An exposed protein strand poses a double chemical problem: a binder must replace the hydrogen bonds that its backbone makes with water, while accommodating the polar and nonpolar side chains around it. The site examined here, on a DUF427 domain-containing protein from Rhodospirillaceae, combined such a strand with nearby loops and a helix. All structures and outcomes were computed predictions, with no measured affinity behind them.

Target sequence: MSLPNPAPGFLKHSDRSMNYSHSDKTIKVLFNEAILATTKGCIILIEENYSPVIYIPADDIRFEFMEKTQCSTYCPFKGTASYWNIKSDQNFEENAAWSYLDPFDEALIIRGYLAFYPNKVSAINIY

Starting sequence of the 66-residue minibinder: MKKLIYHLEYVDEKKARKAANILKKNGYKSVRLFKDDKGIWNIEVIAETEELIKRAIMLVDEYLQG

Modelled complex:
């Protein structure tokens, strides 16, 4: 049942740095007056050429503020990401969060977790 | 309509253009090549179905990764 699904990008770039780590710090994501997420179970990804990304478990996301879009991105190291808008009262941000719902083997640790663009939310607070 | 952005990491302009042309030759009518603010080439594809999006990924991967 568990067929291999290796990321093709590592065939030519086997030493590309992708460092996933669990964190028990409290993460709170704010969008105007709404709290979109609160978690102590995030995973932080540090990868080559990118700022660190905080991935939040889906169970800790308030999806009533989230609207899935028809946009996707493809990364040959992680897979295809799906996207969500944020909508709360009169405020809206397009394609403000993403998730790898069916990632390659190397990225399974973040399967189903959501990440937010910092510039499309009011704050991502770490306590 | 569905939109795909394929991140062309480690791909120079010549290979990026060829990848985009492969999609155009395979019937994709909305294919746009651009360079983002990190200097990475990207292909934007707009298509009607998820199946067409998955096929676009497969065609570009076959050229670039395989």
């Amino acid at each position: 049942m568990s067929l291999p699904n290796p990321a093709p990008g590592f065939l030519k770039h086997s030493d590309r740095s992708m460092n996933y780590s669990h964190s028990d710090k409290t993460i709170k994501v704010l969008f105007n007056e709404a709290i979109l997420a609160t978690t102590k179970g995030c995973i932080i990804l540090i990868e080559e050429n990118y700022s660190p990304v905080i991935y939040i478990p889906a169970d800790d996301i308030r999806f009533e503020f989230m609207e899935k879009t028809q946009c996707s991105t493809y990364c040959p190291f992680k897979g295809t990401a799906s996207y969500w808008n944020i909508k709360s009262d009169q405020n809206f941000e397009e394609n403000a969060a993403w998730s790898y719902l069916d990632p390659f083997d190397e990225a399974l640790i973040i399967r189903g977790y959501l990440a937010f663009y910092p510039n499309k939310v009011s704050a991502i607070n770490i306590y | 309509m569905k939109k795909l952005i394929y991140h062309l990491e480690y791909v120079d302009e010549k290979k990026a253009r060829k990848a985009a042309n492969i999609l155009k030759k395979n019937g994709y009518k909305s294919v746009r090549l651009f360079k983002d603010d990190k200097g990475i080439w990207n292909i934007e594809v707009i298509a009607e179905t998820e199946e067409l999006i998955k096929r676009a990924i497969m065609l570009v991967d076959e050229y670039l990764q395989g």

Each mutation was made in the binder and compared with the parent sequence, the best design at that point. Round 1 changed L to H at position 4, and the variant ranked far lower. L4, in the binder's first strand, had rested against target T73, whereas the histidine variant could not be placed reliably. A polar ring may have been a poor substitute for leucine's aliphatic surface.

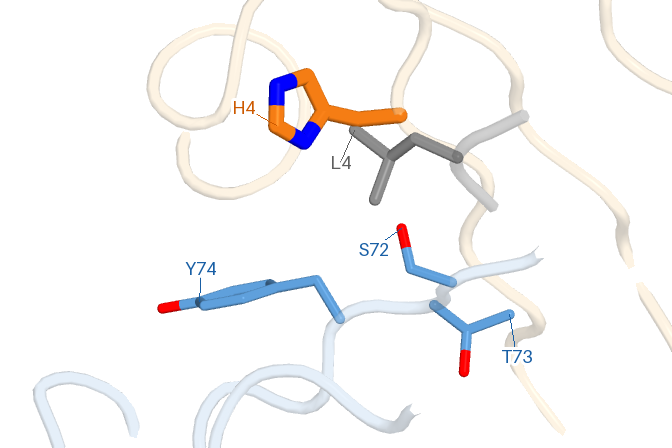
L to H at position 4, with the old side chain gray, the new one orange and target S72, T73 and Y74 blue. Here and below, any dashes link polar atoms that lie close in one sampled model; the text follows the consensus of the predictions, so the two can differ.

In round 2, D to S at position 61 left the ranking about the same, and the parent sequence was retained. From the binder's second helix, D61 had hydrogen-bonded to and packed against target Y74, which serine only grazed. Binder H7 gained contact with target C75 while binder Q65 lost target P8, so gains and losses may have balanced.

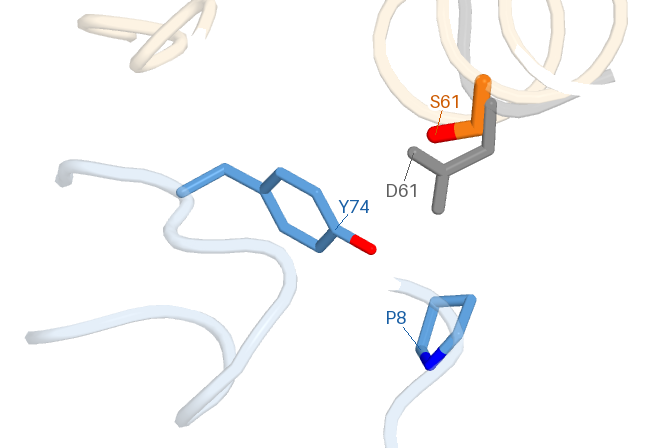
D to S at position 61, with target P8 and Y74.

Round 3 introduced L to N at position 4, and the modelled interaction became much weaker. Leucine's packing against target T73 again gave way to an uncertain binding arrangement. Asparagine is polar and favors strands less than leucine, and either property could have contributed.

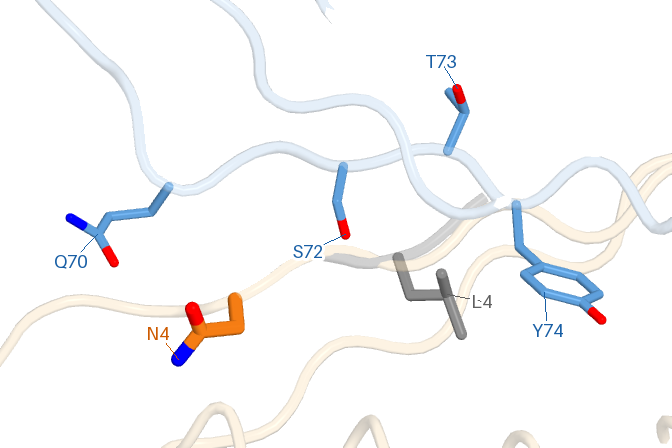
L to N at position 4, overlaid on the parent's pose, with target Q70, S72, T73 and Y74.

With D to N at position 61, round 4 ranked about level with the parent sequence, which stayed in place. The neutral amide preserved both the hydrogen bond and the packing with target Y74, suggesting that a negative charge was unnecessary there.

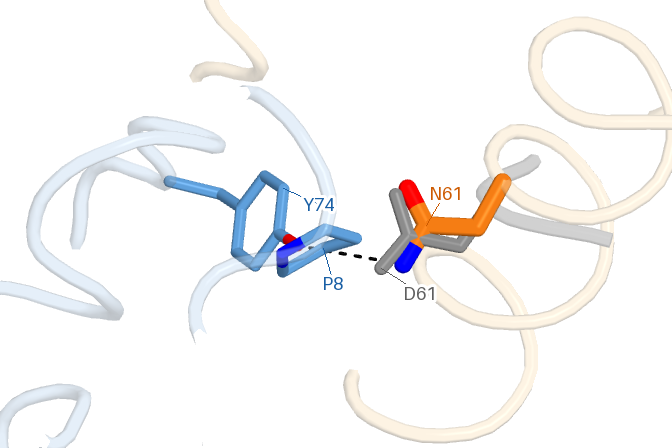
D to N at position 61, with target P8 and Y74.

Round 5, K to H at position 2, ranked higher and was carried forward. Lysine had hydrogen-bonded to target Q70 from the start of the binder's first strand. Histidine kept that bond and also packed against Q70, probably because its compact ring offered a flatter surface than the flexible lysine chain.

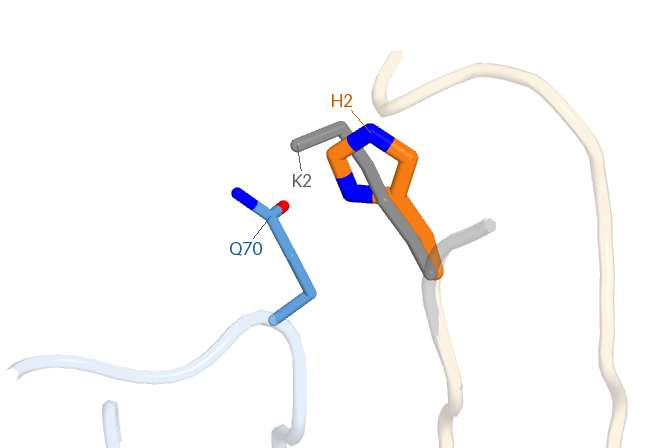
K to H at position 2, with target Q70.

The modelled interaction weakened sharply in round 6, after mutation of L to F at position 64. This second-helix residue kept its backbone hydrogen bond to target K12, but packing was lost between binder Y10 and target R16, and between binder Q65 and target P76. The larger ring may have disturbed how the helix sat within the binder.

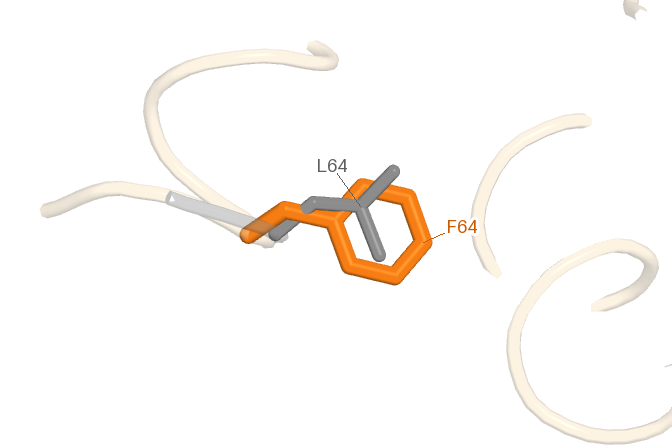
L to F at position 64, with no target residue near enough to be drawn.

Round 7 changed H to Y at position 2 with little effect on rank, so histidine stayed. Tyrosine still lay against target Q70 but made no hydrogen bond to it, and binder Y10 lost its packing with target R16. Ring contact therefore seemed to matter more than hydrogen bonding at position 2.

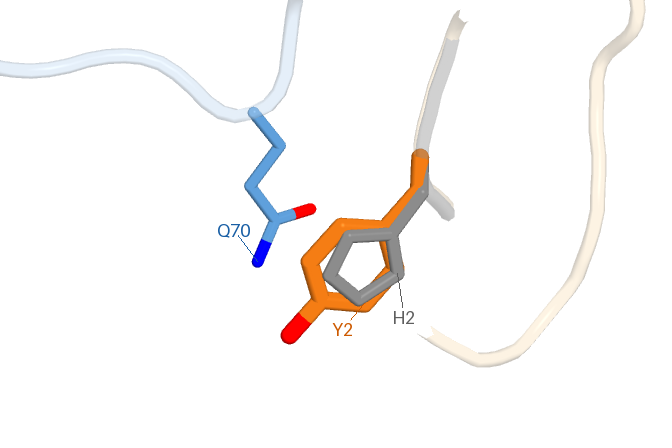
H to Y at position 2, with target Q70.

In round 8, I to R at position 5 ranked lower. Arginine retained this strand residue's backbone hydrogen bonds to target S72 and Y74 and its contact with target T73, although binder H7 no longer packed against T73. Isoleucine branches at its beta carbon, a shape that favors strands, and losing it may have loosened the pairing.

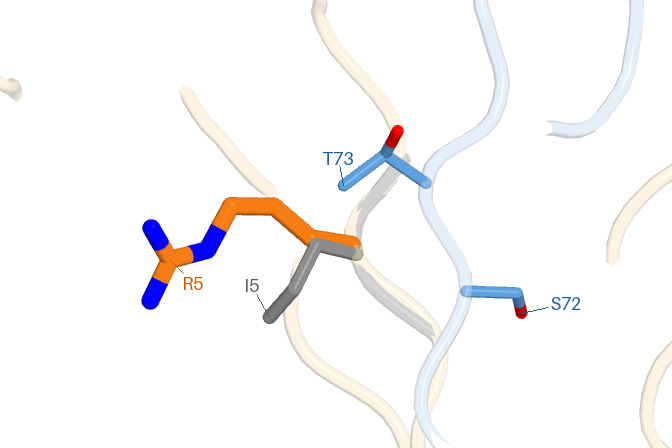
I to R at position 5, with target S72 and T73.

Mutation of Y to N at position 10, in round 9, made the modelled interaction far weaker. From a binder loop, tyrosine had packed against target H13, R16 and F77 and hydrogen-bonded to R16. Asparagine held no lasting contact, and the binder shifted, losing the hydrogen bond from its E9 to target Y50 and the contact of its Q65 with target P76. The large ring appeared to anchor the loop.

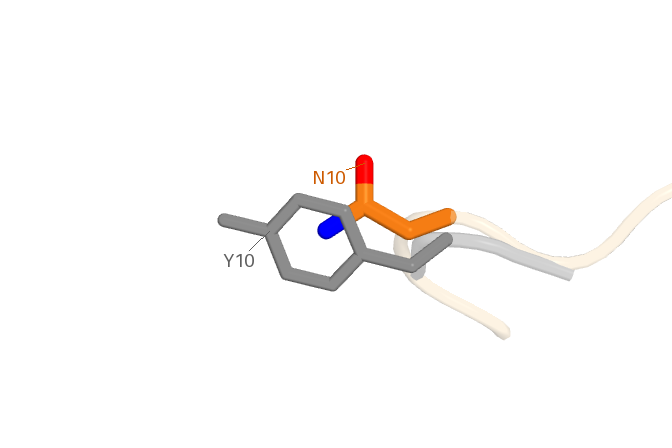
Y to N at position 10, with the parent binder overlaid on the new pose and no target residue near enough to be drawn.

Round 10 changed I to M at position 5 and ranked far lower. The backbone bonds to target S72 and Y74 and the packing with T73 all persisted, so the contacts did not explain the drop. Methionine, like arginine, lacks beta branching, a possible shared cause.

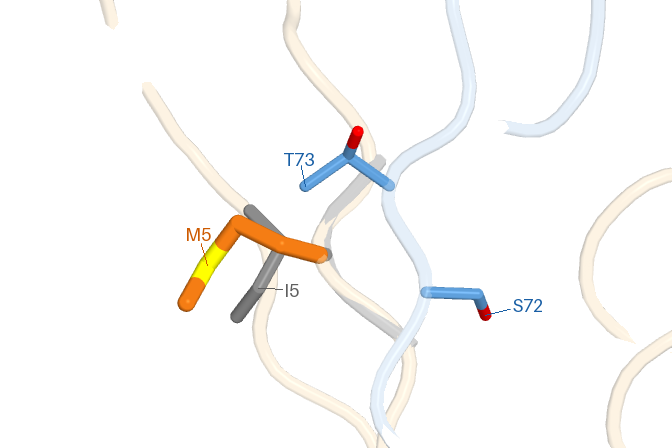
I to M at position 5, with target S72 and T73.

In round 11, D to P at position 61 greatly weakened the modelled interaction. Proline lost hold of target Y74, and binder H7, Y10 and K38 lost packing with target T73, R16 and Y50, respectively, although binder L4 gained target S72. Because serine had been tolerated with little Y74 contact, distortion of the helix by proline, which lacks a backbone amide hydrogen, was the likelier cause.

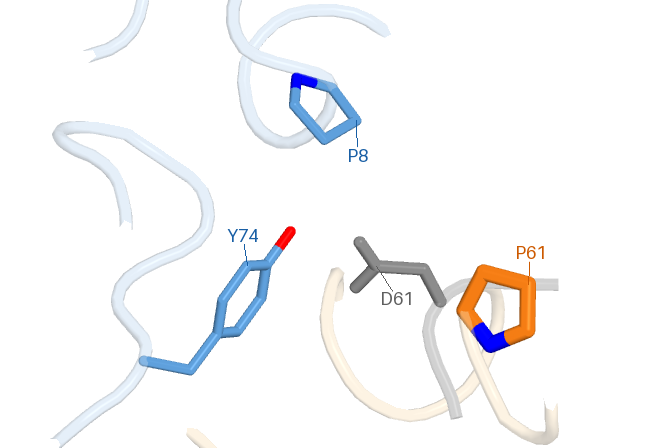
D to P at position 61, with target P8 and Y74.

Round 12, K to Q at position 3, ranked far below the parent sequence. K3 had paired its backbone with target Q70 and S72 and lain against target C71, but the variant had no dependable predicted placement. Glutamine can form the same backbone bonds, so lysine's charge or long aliphatic stem may have mattered, though the contacts left this unresolved.

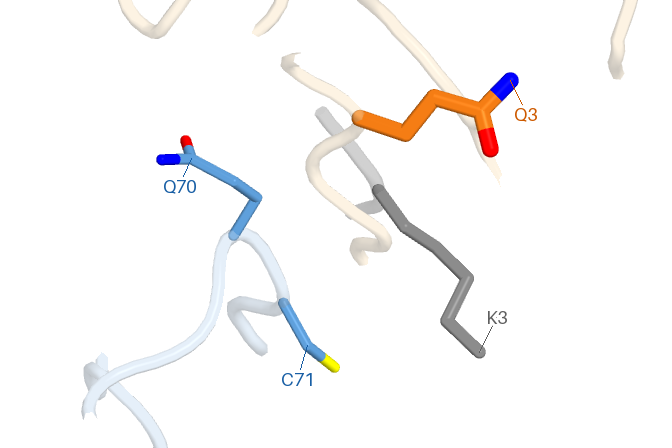
K to Q at position 3, overlaid on the parent's pose, with target Q70 and C71.

In round 13, E to I at position 9 strengthened the modelled interaction and entered the parent sequence. This loop glutamate had formed a salt bridge with target R16 and a hydrogen bond with target Y50. Isoleucine instead packed against target F77, and binder H7 gained packing with target Y74. Covering an aromatic surface plausibly outweighed polar bonds that had to compete with water.

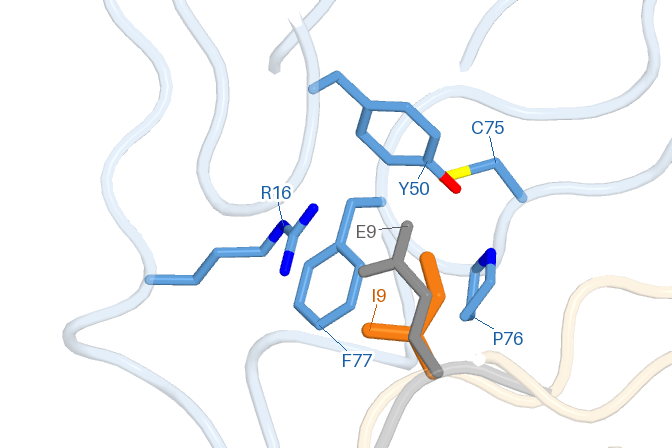
E to I at position 9, with target R16, Y50, C75, P76 and F77.

Round 14 repeated Y to N at position 10, now beside binder I9, and ranked far lower. Tyrosine had contacted target H13, R16, E48 and F77, with hydrogen bonds to R16 and E48. Asparagine reached only H13, and binder Q65 lost target P76. The small amide was apparently too short to span these target loops.

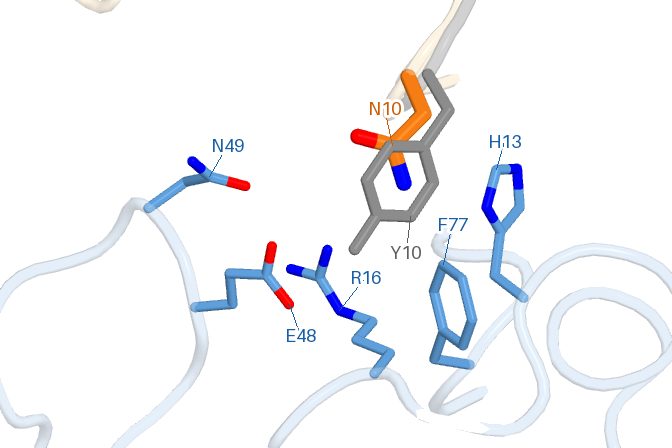
Y to N at position 10, with target H13, R16, E48, N49 and F77.

With Q to Y at position 65, round 15 ranked higher and supplied the new parent sequence. Near the end of the binder's second helix, glutamine had touched target P8 and P76. Tyrosine kept both and extended to target G9 and K12, its broad ring probably filling the space between the target's helix and loop more fully.

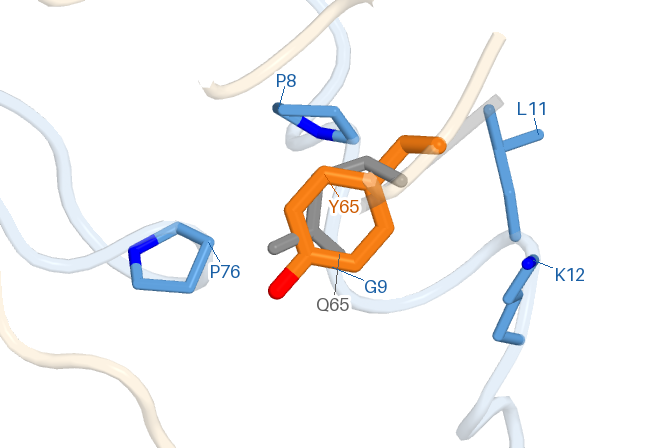
Q to Y at position 65, with target P8, G9, L11, K12 and P76.

Round 16 changed L to V at position 4 and left the modelled interaction essentially unchanged, so leucine remained. Valine kept the contact with target T73 and added target S72, while binder I5 lost its packing with T73. Set against histidine and asparagine, this suggested that aliphatic character mattered more than exact size.

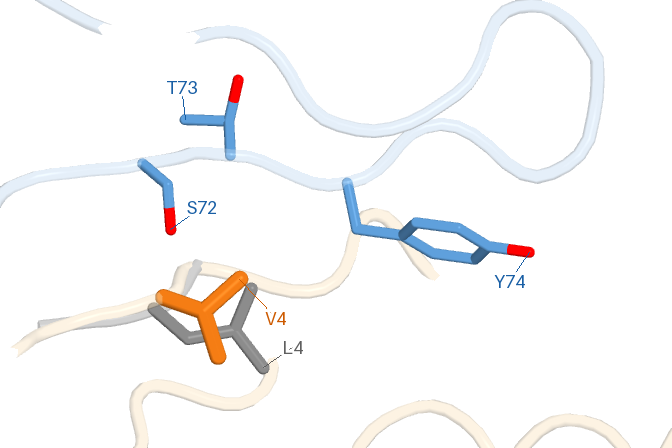
L to V at position 4, with target S72, T73 and Y74.

The best design combined K to H at position 2, E to I at position 9 and Q to Y at position 65. It ranked far higher than the starting sequence, and its interface was predicted with confidence.

Final sequence: MHKLIYHLIYVDEKKARKAANILKKNGYKSVRLFKDDKGIWNIEVIAETEELIKRAIMLVDEYLYG

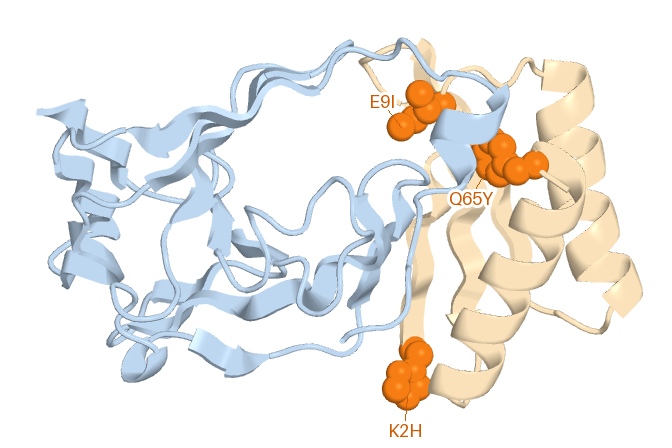
The whole final complex, with the target pale blue, the binder pale orange and side chains that differ from the start as orange spheres.

Overall, the predictions favored a binder strand whose backbone at positions 3, 5 and 7 paired with target Q70, S72 and Y74. Along that strand, they preferred a histidine or tyrosine ring at position 2, lysine at 3, leucine or valine at 4 and isoleucine at 5. In the following loop, they favored nonpolar isoleucine at 9 against target F77, and tyrosine at 10 to combine packing with hydrogen bonds to target R16 and E48. In the second helix, position 61 accepted small polar residues beside target Y74, and position 65 did best with tyrosine against target P8, G9, K12 and P76. The changes to avoid, by these predictions, were glutamine at 3, polar residues at 4, long flexible side chains at 5, a small amide at 10, proline at 61 and phenylalanine in place of leucine at 64.